Student: A glutamine on a helix of the target, ribonuclease VapC, is surrounded by aromatic and charged side chains from a nanobody binder. How should I read changes to this interface?

The target sequence is: MVMLDTSIFIEYLRASNKTRTALYKLADTPLSLSSVTYYELLMGATNDLKKRDVYLLTQLLTILPFNDAVAEKASEIFHTLKQENKLIEFRDIFIAATAITHKTPLKTLNVKHFKRIKELILV

The starting nanobody is: EVQLVESGGGLVKPGGSLRLSCAASGFTLSNHNSFWFRQAPGKEREFVSAIIRSGKTYYADSVKGRFTISRDNAKNSLYLQMNSLRAEDTAVYYCVTRLSVNGYSDAYWGQGTLVTVSS

Here is the predicted structure of the unmutated complex.
Amino acid sequence: MVMLDTSIFIEYLRASNKTRTALYKLADTPLSLSSVTYYELLMGATNDLKKRDVYLLTQLLTILPFNDAVAEKASEIFHTLKQENKLIEFRDIFIAATAITHKTPLKTLNVKHFKRIKELILV
Amino acid sequence: EVQLVESGGGLVKPGGSLRLSCAASGFTLSNHNSFWFRQAPGKEREFVSAIIRSGKTYYADSVKGRFTISRDNAKNSLYLQMNSLRAEDTAVYYCVTRLSVNGYSDAYWGQGTLVTVSS
Repeated sequence: MVMLDTSIFIEYLRASNKTRTALYKLADTPLSLSSVTYYELLMGATNDLKKRDVYLLTQLLTILPFNDAVAEKASEIFHTLKQENKLIEFRDIFIAATAITHKTPLKTLNVKHFKRIKELILV
Repeated sequence: EVQLVESGGGLVKPGGSLRLSCAASGFTLSNHNSFWFRQAPGKEREFVSAIIRSGKTYYADSVKGRFTISRDNAKNSLYLQMNSLRAEDTAVYYCVTRLSVNGYSDAYWGQGTLVTVSS
């Protein structure tokens, strides 16, 4: 199973040619997303057509929860990155913590930011 | 246990109507997003309609204006009213609900009910 961050879904939703997107190329792979990514997609869907597209795109995927174990991991990542002066956006920390806690690799277009998190497996 | 049981499929002539039902047990249907999907022989499963927790509804373009999704909270049941049926609506129709089991949110599927639209 591979967890996808928000950037993978946004690339697909905006593309005129869906066959060139990372999501299209992951066909037949079991896919998941964090509840934070689910929130971000719905937040960005500003009309009913966009909301329908988000529900359609995500309804067959596993949504991984932000629970207390994820929150503890997110705090550890935050402190490590802050101490190293390599802090990234807090929502990306939450996504990485979800992937690490649920023991899944992450696929993202924002590789440079996520590479800073040593425990995270990127594919 | 969690169950979704579809009924109401059958043979109907083009232009006819059918009402599909999905009885849910083991959970409260209105607390979850629910969907109808369909799969024609030799084709991929296809989104038909959604009703989310708030009661807001969404439809595939191919069925908009002809199909109506609804739920009855007292009967814990999901419905699909299908009007102006066409040959291309022939498929197995599935009731789908997103549930959290063991901390993960996943889609749960009924067994399906066959709709055949034929002259």

Tutor: That is the target's Gln59, with each chain numbered sequentially and no antibody scheme applied. Every structure and every effect on binding here is a computed judgment of a modelled interface, not a measurement.

Student: The binder's Ala107, in CDR3, only grazes the target's Gln59 and Leu60. Would p.Ala107Met help or hurt the interaction?

Tutor: It is predicted to hurt badly, so the starting design stays. The variant cannot be placed on the target with confidence. Perhaps methionine is too long for the available space.

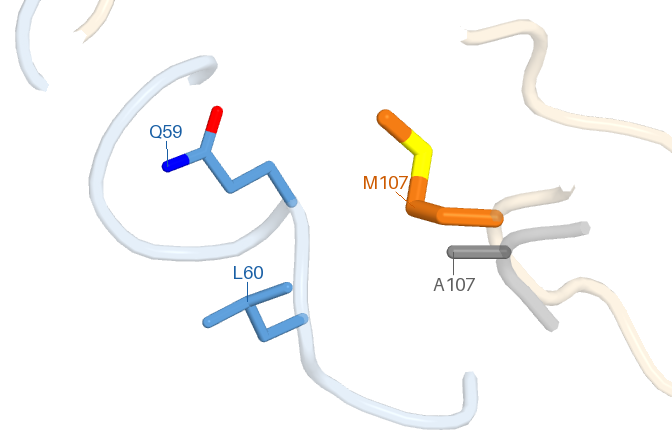
The p.Ala107Met replacement beside target Gln59 and Leu60, with the old side chain gray, the new one orange and target residues blue. Only one of the repeated predictions is pictured each time, with dashes for its possible hydrogen bonds; the description keeps to bonds found in a majority of the models.

Student: Tyr104 in CDR3 rests against the target's Thr62, Leu64 and His102. Is the p.Tyr104Ile variant a stronger binder than the starting design?

Tutor: Yes, it is predicted to be stronger, and it becomes the best design so far. Ile104 keeps only the Leu64 contact. A compact aliphatic side chain may suit that leucine better than a broad ring with a polar tip.

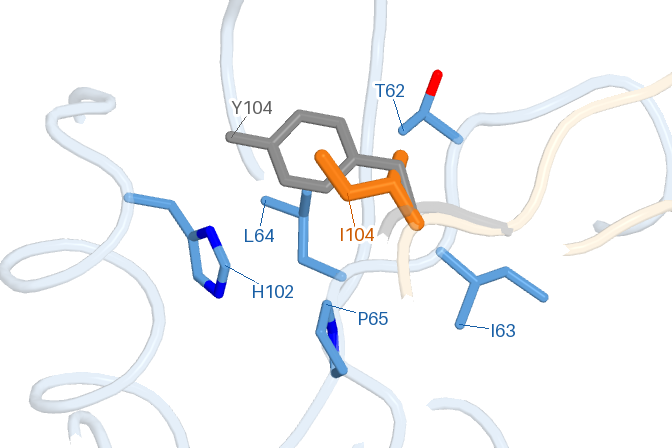
The p.Tyr104Ile replacement with target Thr62, Leu64 and His102.

Student: Lys56 in CDR2 forms a salt bridge with the target's Asp48, and Ile104 touches its Leu64. What do p.Lys56Ser and p.Ile104Glu together do to affinity?

Tutor: They lower the predicted affinity, and neither is kept. Ser56 has no lasting contact, while Glu104 lies against the target's Thr62 and Leu64. The cost could come from the lost salt bridge, from a charge beside leucine, or both.

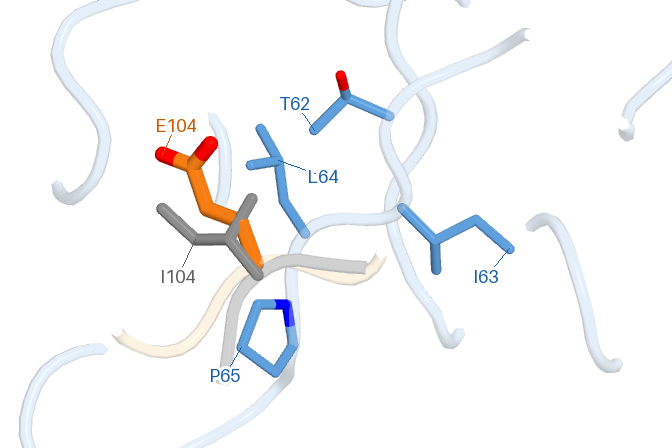
The p.Ile104Glu replacement with target Thr62, Ile63, Leu64 and Pro65.

Student: Tyr59 in CDR2 hydrogen bonds through its backbone to the target's Arg52. Does the p.Tyr59Arg variant lose affinity?

Tutor: No, modelled affinity is preserved, though the replacement is not adopted. Arg59 makes the same backbone bond, which probably explains the tolerance. Elsewhere, the binder's Arg98 gains a bond to the backbone of target Thr58, and its Phe37 leaves target Leu60.

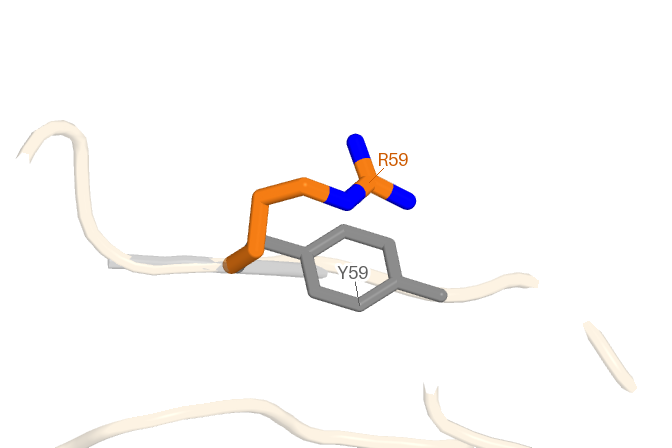
The p.Tyr59Arg replacement, with no target residue near enough to be drawn.

Student: In CDR3, Asp106 touches and hydrogen bonds to the target's Thr62, and Ala107 now sits against its Leu60. Would p.Asp106His with p.Ala107Ile help or hurt?

Tutor: The pair is predicted to hurt greatly and is dropped. His106 touches Thr62 without the hydrogen bond, and Ile107 meets target Gln59 in place of Leu60. Crowding at 107 would fit the methionine result, but the replacements cannot be separated here.

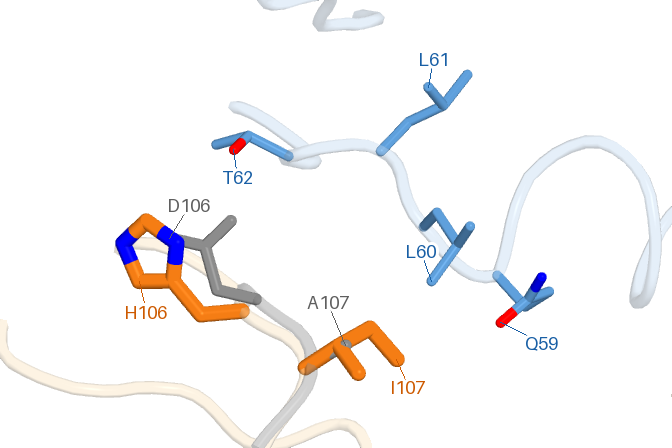
The p.Asp106His and p.Ala107Ile replacements with target Gln59, Leu60 and Thr62.

Student: Arg98 in CDR3 bonds to the backbone of target Gln59 and Leu61, and lies against Gln59 and Ile63. Asp106 bonds to target Thr62. Does p.Arg98His with p.Asp106Asn make a stronger binder?

Tutor: Yes, stronger by prediction, and this is now the best design so far. His98 keeps those contacts except the Leu61 bond, Asn106 still bonds to Thr62, and the binder's Asn33 gains a hydrogen bond to Gln59. Largely neutral polar groups may suit this uncharged stretch, though neither replacement can take the credit alone.

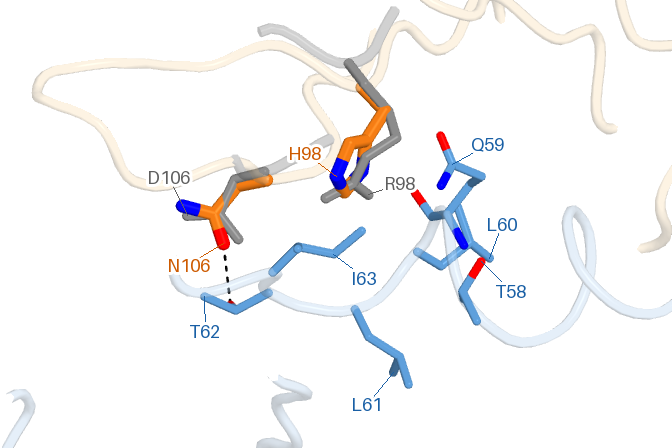
The p.Arg98His and p.Asp106Asn replacements with target Gln59, Leu61, Thr62 and Ile63.

Student: Asn33 in CDR1 has that bond to Gln59, while Gly103 in CDR3 just brushes the target's Pro65. What do p.Asn33Gln and p.Gly103Asp do to affinity?

Tutor: They sharply lower the computed affinity and are discarded. No reliable pose emerges, so contacts cannot explain it. The longer amide might misplace a hydrogen bond, or the loop might need glycine's flexibility.

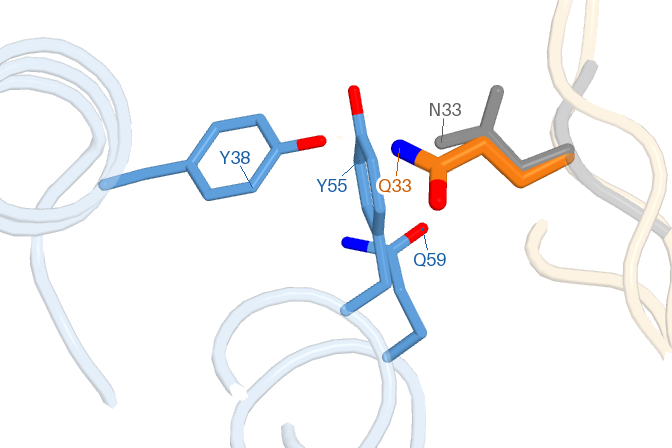
The p.Asn33Gln replacement, laid onto the earlier design's pose, with target Tyr38, Tyr55 and Gln59.

Student: Lys56 pairs with target Asp48, and His98 contacts target Gln59 and Ile63. Does a variant with p.Lys56Thr and p.His98Lys lose affinity?

Tutor: No, expected affinity is about the same, and the best design so far stands. Thr56 gives up the salt bridge, while Lys98 keeps histidine's contacts and adds a bond to the backbone of target Leu61. Either the salt bridge matters little or the changes offset each other.

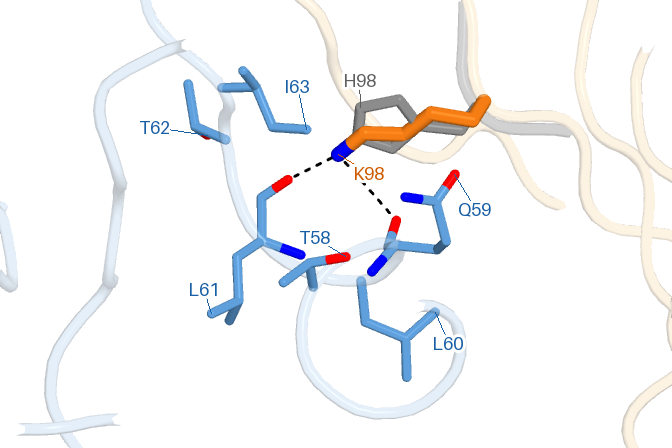
The p.His98Lys replacement with target Gln59, Leu61 and Ile63.

Student: Ser105 in CDR3 makes a backbone-to-backbone hydrogen bond with Ile63, on a target strand. Would p.Ser105Ile help or hurt?

Tutor: It hurts predicted binding severely, so serine stays. Ile105 keeps the bond and adds packing against Ile63, but the binder's Ile104 loses target Leu64 and its Asn33 loses the Gln59 bond. A bulky side chain here seems to disturb the surrounding fit.

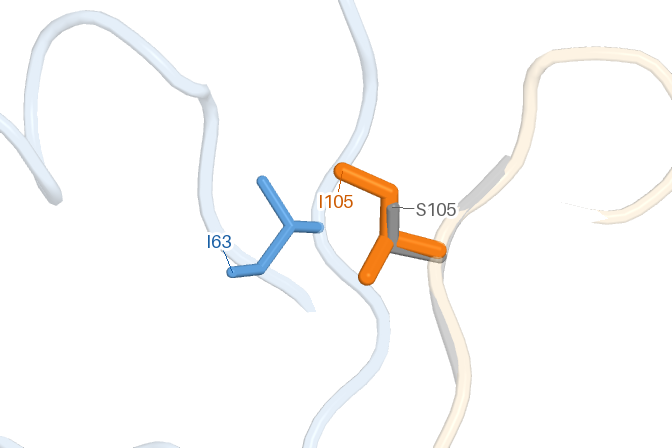
The p.Ser105Ile replacement with target Ile63.

Student: His98 sits against target Gln59 and Ile63, and Ile104 against target Leu64. Is a variant with p.His98Arg and p.Ile104Glu stronger than the best design so far?

Tutor: No, it is modelled as weaker and set aside. Arg98 regains the bond to the backbone of target Leu61, Glu104 touches target Thr62 and Leu64, and the binder's Asn33 loses its Gln59 bond. Glutamate is again a suspect, though arginine could contribute.

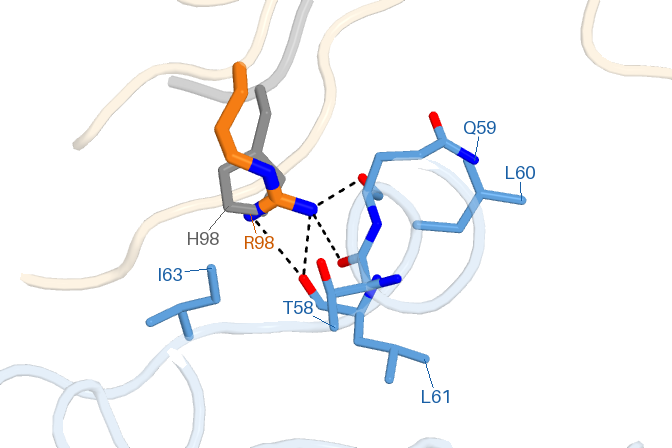
The p.His98Arg replacement with target Gln59, Leu61 and Ile63.

Student: What does p.Ile104Glu alone, at that contact with target Leu64, do to affinity?

Tutor: It lowers the predicted affinity, so isoleucine remains. Glu104 touches target Thr62 as well as Leu64, but a carboxylate probably pays to shed water beside a hydrophobic side chain. That could account for both earlier losses involving this replacement.

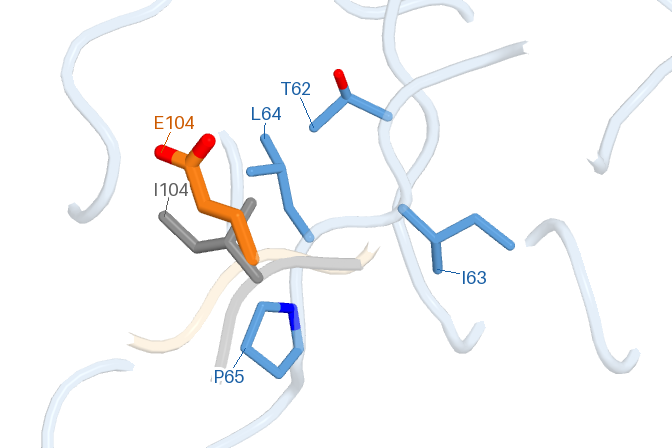
The p.Ile104Glu replacement beside target Thr62 and Leu64.

Student: Tyr58 in CDR2 spreads across Asp48, Lys51, Arg52 and Tyr55 on the target's helix. Does the p.Tyr58Leu variant lose affinity?

Tutor: Yes, the predicted loss is large, and tyrosine is retained. Leu58 reaches only Arg52 and Tyr55. The flat ring likely covers neighboring turns of the helix in a way leucine cannot.

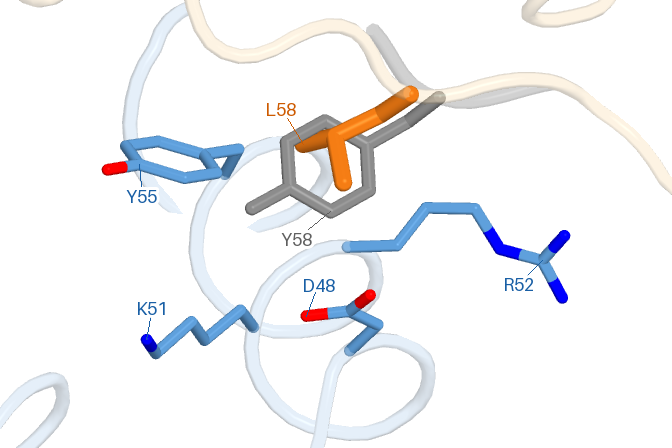
The p.Tyr58Leu replacement with target Asp48, Lys51, Arg52 and Tyr55.

Student: The binder's Asn106 touches and hydrogen bonds to target Thr62. Would p.Asn106Tyr help or hurt?

Tutor: Neither, really, according to the prediction, so asparagine stays. Tyr106 only skims target Leu61 and Thr62. The binder's His98 trades its bond to the Gln59 backbone for bonds to that side chain and the Leu61 backbone. The Thr62 bond appears dispensable, or this rearrangement compensates.

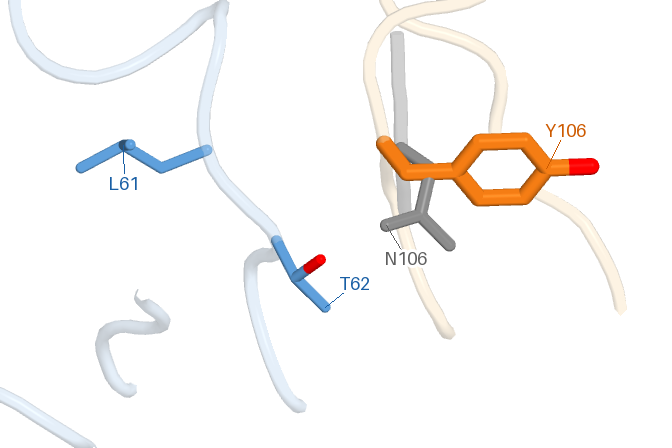
The p.Asn106Tyr replacement with target Leu61 and Thr62.

Student: Back in CDR1, Asn33 hydrogen bonds to target Gln59. Is the p.Asn33Tyr variant a stronger binder?

Tutor: No, it is computed to be far weaker and is not kept. Tyr33 loses that bond and makes only glancing contact with target Tyr38 and Ile63. A short amide probably has the reach to meet Gln59, which would also fit the earlier variant carrying glutamine here.

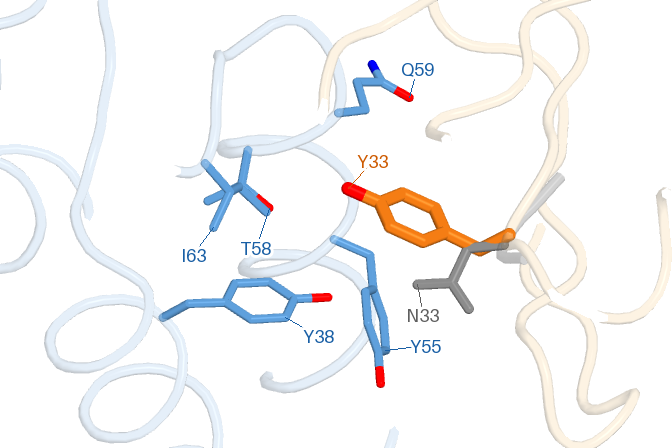
The p.Asn33Tyr replacement with target Tyr38, Gln59 and Ile63.

Student: His98 lies against target Gln59 and Ile63, and Ser105 pairs with the Ile63 backbone. What do p.His98Ser and p.Ser105Tyr do to affinity?

Tutor: Predicted affinity falls steeply, and both are dropped. Ser98 still bonds to the Gln59 backbone but loses histidine's packing. Tyr105 keeps its backbone bond and presses on Ile63, while the binder's Asn106 stops packing against target Thr62. Too little bulk at 98, too much at 105, or both could be responsible.

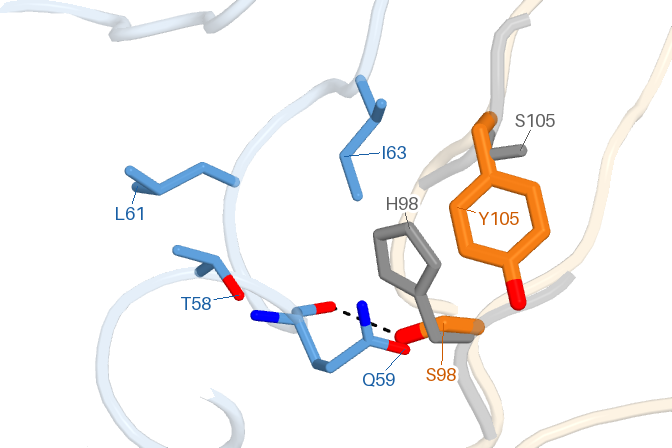
The p.Ser105Tyr and p.His98Ser replacements with target Gln59, Leu61 and Ile63.

Student: Ser105 bonds to target Ile63, and Ala107 nestles against target Leu60. Does a variant with p.Ser105Lys and p.Ala107Arg lose affinity?

Tutor: Yes, a great deal by prediction, so neither carries forward. There is no trustworthy pose to inspect. Long, charged side chains plausibly fit poorly here, in line with the other enlargements at these positions.

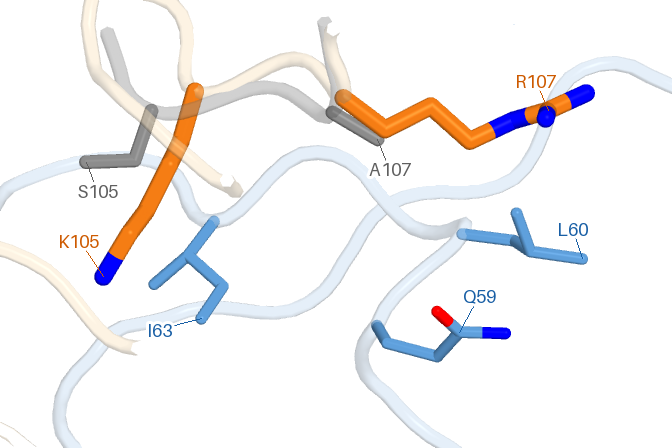
The p.Ser105Lys and p.Ala107Arg replacements with target Gln59, Leu60 and Ile63.

Student: Ile52 in CDR2 leans on the target's Tyr55. Would p.Ile52Phe help or hurt?

Tutor: It is expected to hurt a lot, and isoleucine stays. Phe52 still meets Tyr55, but the binder's Tyr58 loses target Lys51 and Tyr55, and its framework Phe47 loses target Arg52. The larger ring seems to push its neighbors off their partners.

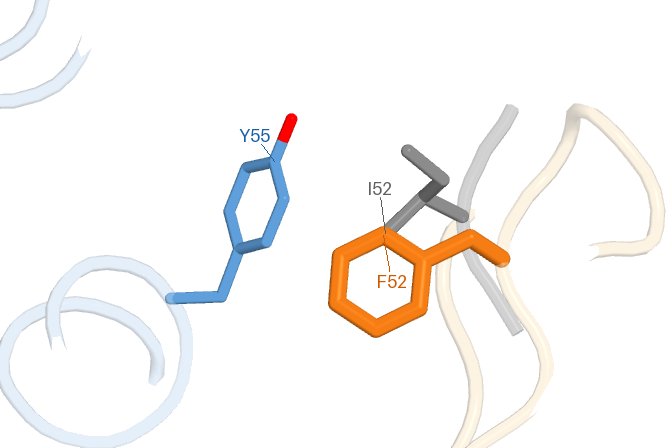
The p.Ile52Phe replacement with target Tyr55.

Student: Phe35 in CDR1 rests on target Gln59, and the backbone of Tyr59 in CDR2 bonds to target Arg52. Is a variant with p.Phe35Leu and p.Tyr59Arg a stronger binder?

Tutor: Yes, it is predicted to be stronger, and both are kept. Leu35 and Arg59 preserve those contacts. The binder's Asn33 now also packs against Gln59, and its His98 bonds to the target backbone at Leu61 instead of Gln59. Since p.Tyr59Arg was neutral in an earlier design, leucine is the likelier cause, perhaps by making room around Gln59, but it is never tested alone.

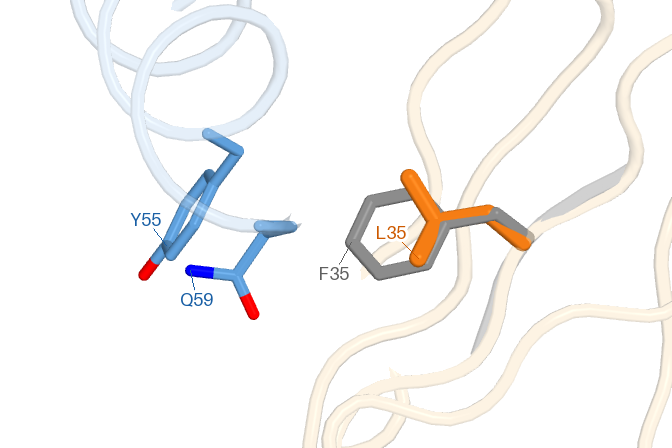
The p.Phe35Leu replacement with target Tyr55 and Gln59.

Student: Which design is best overall?

Tutor: That one, carrying p.Phe35Leu, p.Tyr59Arg, p.Arg98His, p.Tyr104Ile and p.Asp106Asn. It is predicted to bind far better than the starting design, with a confidently modelled interface.

Its sequence is: EVQLVESGGGLVKPGGSLRLSCAASGFTLSNHNSLWFRQAPGKEREFVSAIIRSGKTYRADSVKGRFTISRDNAKNSLYLQMNSLRAEDTAVYYCVTHLSVNGISNAYWGQGTLVTVSS

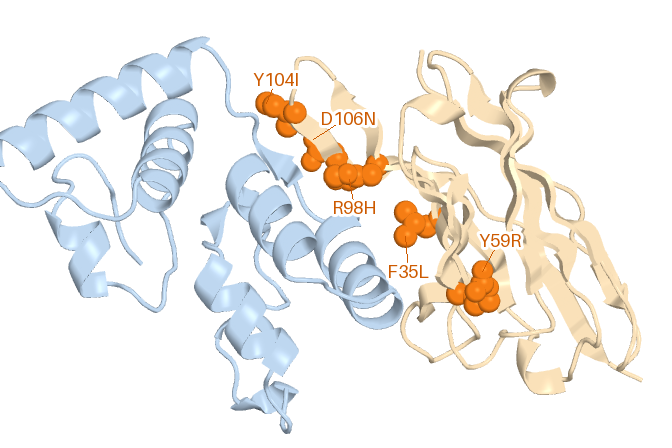
The whole final complex, with the target pale blue, the binder pale orange and side chains that differ from the start as orange spheres.

Student: So what does this target want from a binder?

Tutor: Around the target's Gln59, the predictions favor a short amide at binder position 33, leucine at 35, and a residue at 98 that both packs and hydrogen bonds, such as histidine. Along the helix, they favor the binder's broad Tyr58 beside a compact Ile52. Along the strand, they favor an aliphatic residue at binder position 104 against target Leu64, with small residues at 105 and 107.

The binder's framework adds packing from Phe37, Phe47 and Trp109, and a salt bridge from Asp61 to target Arg52, though no variant tests these. Binder positions 59 and 106 look more tolerant, as 56 may be. The predictions argue against glutamate at 104, leucine at 58, and extra bulk at 33, 52, 105 or 107, even when the larger side chain makes a new contact of its own.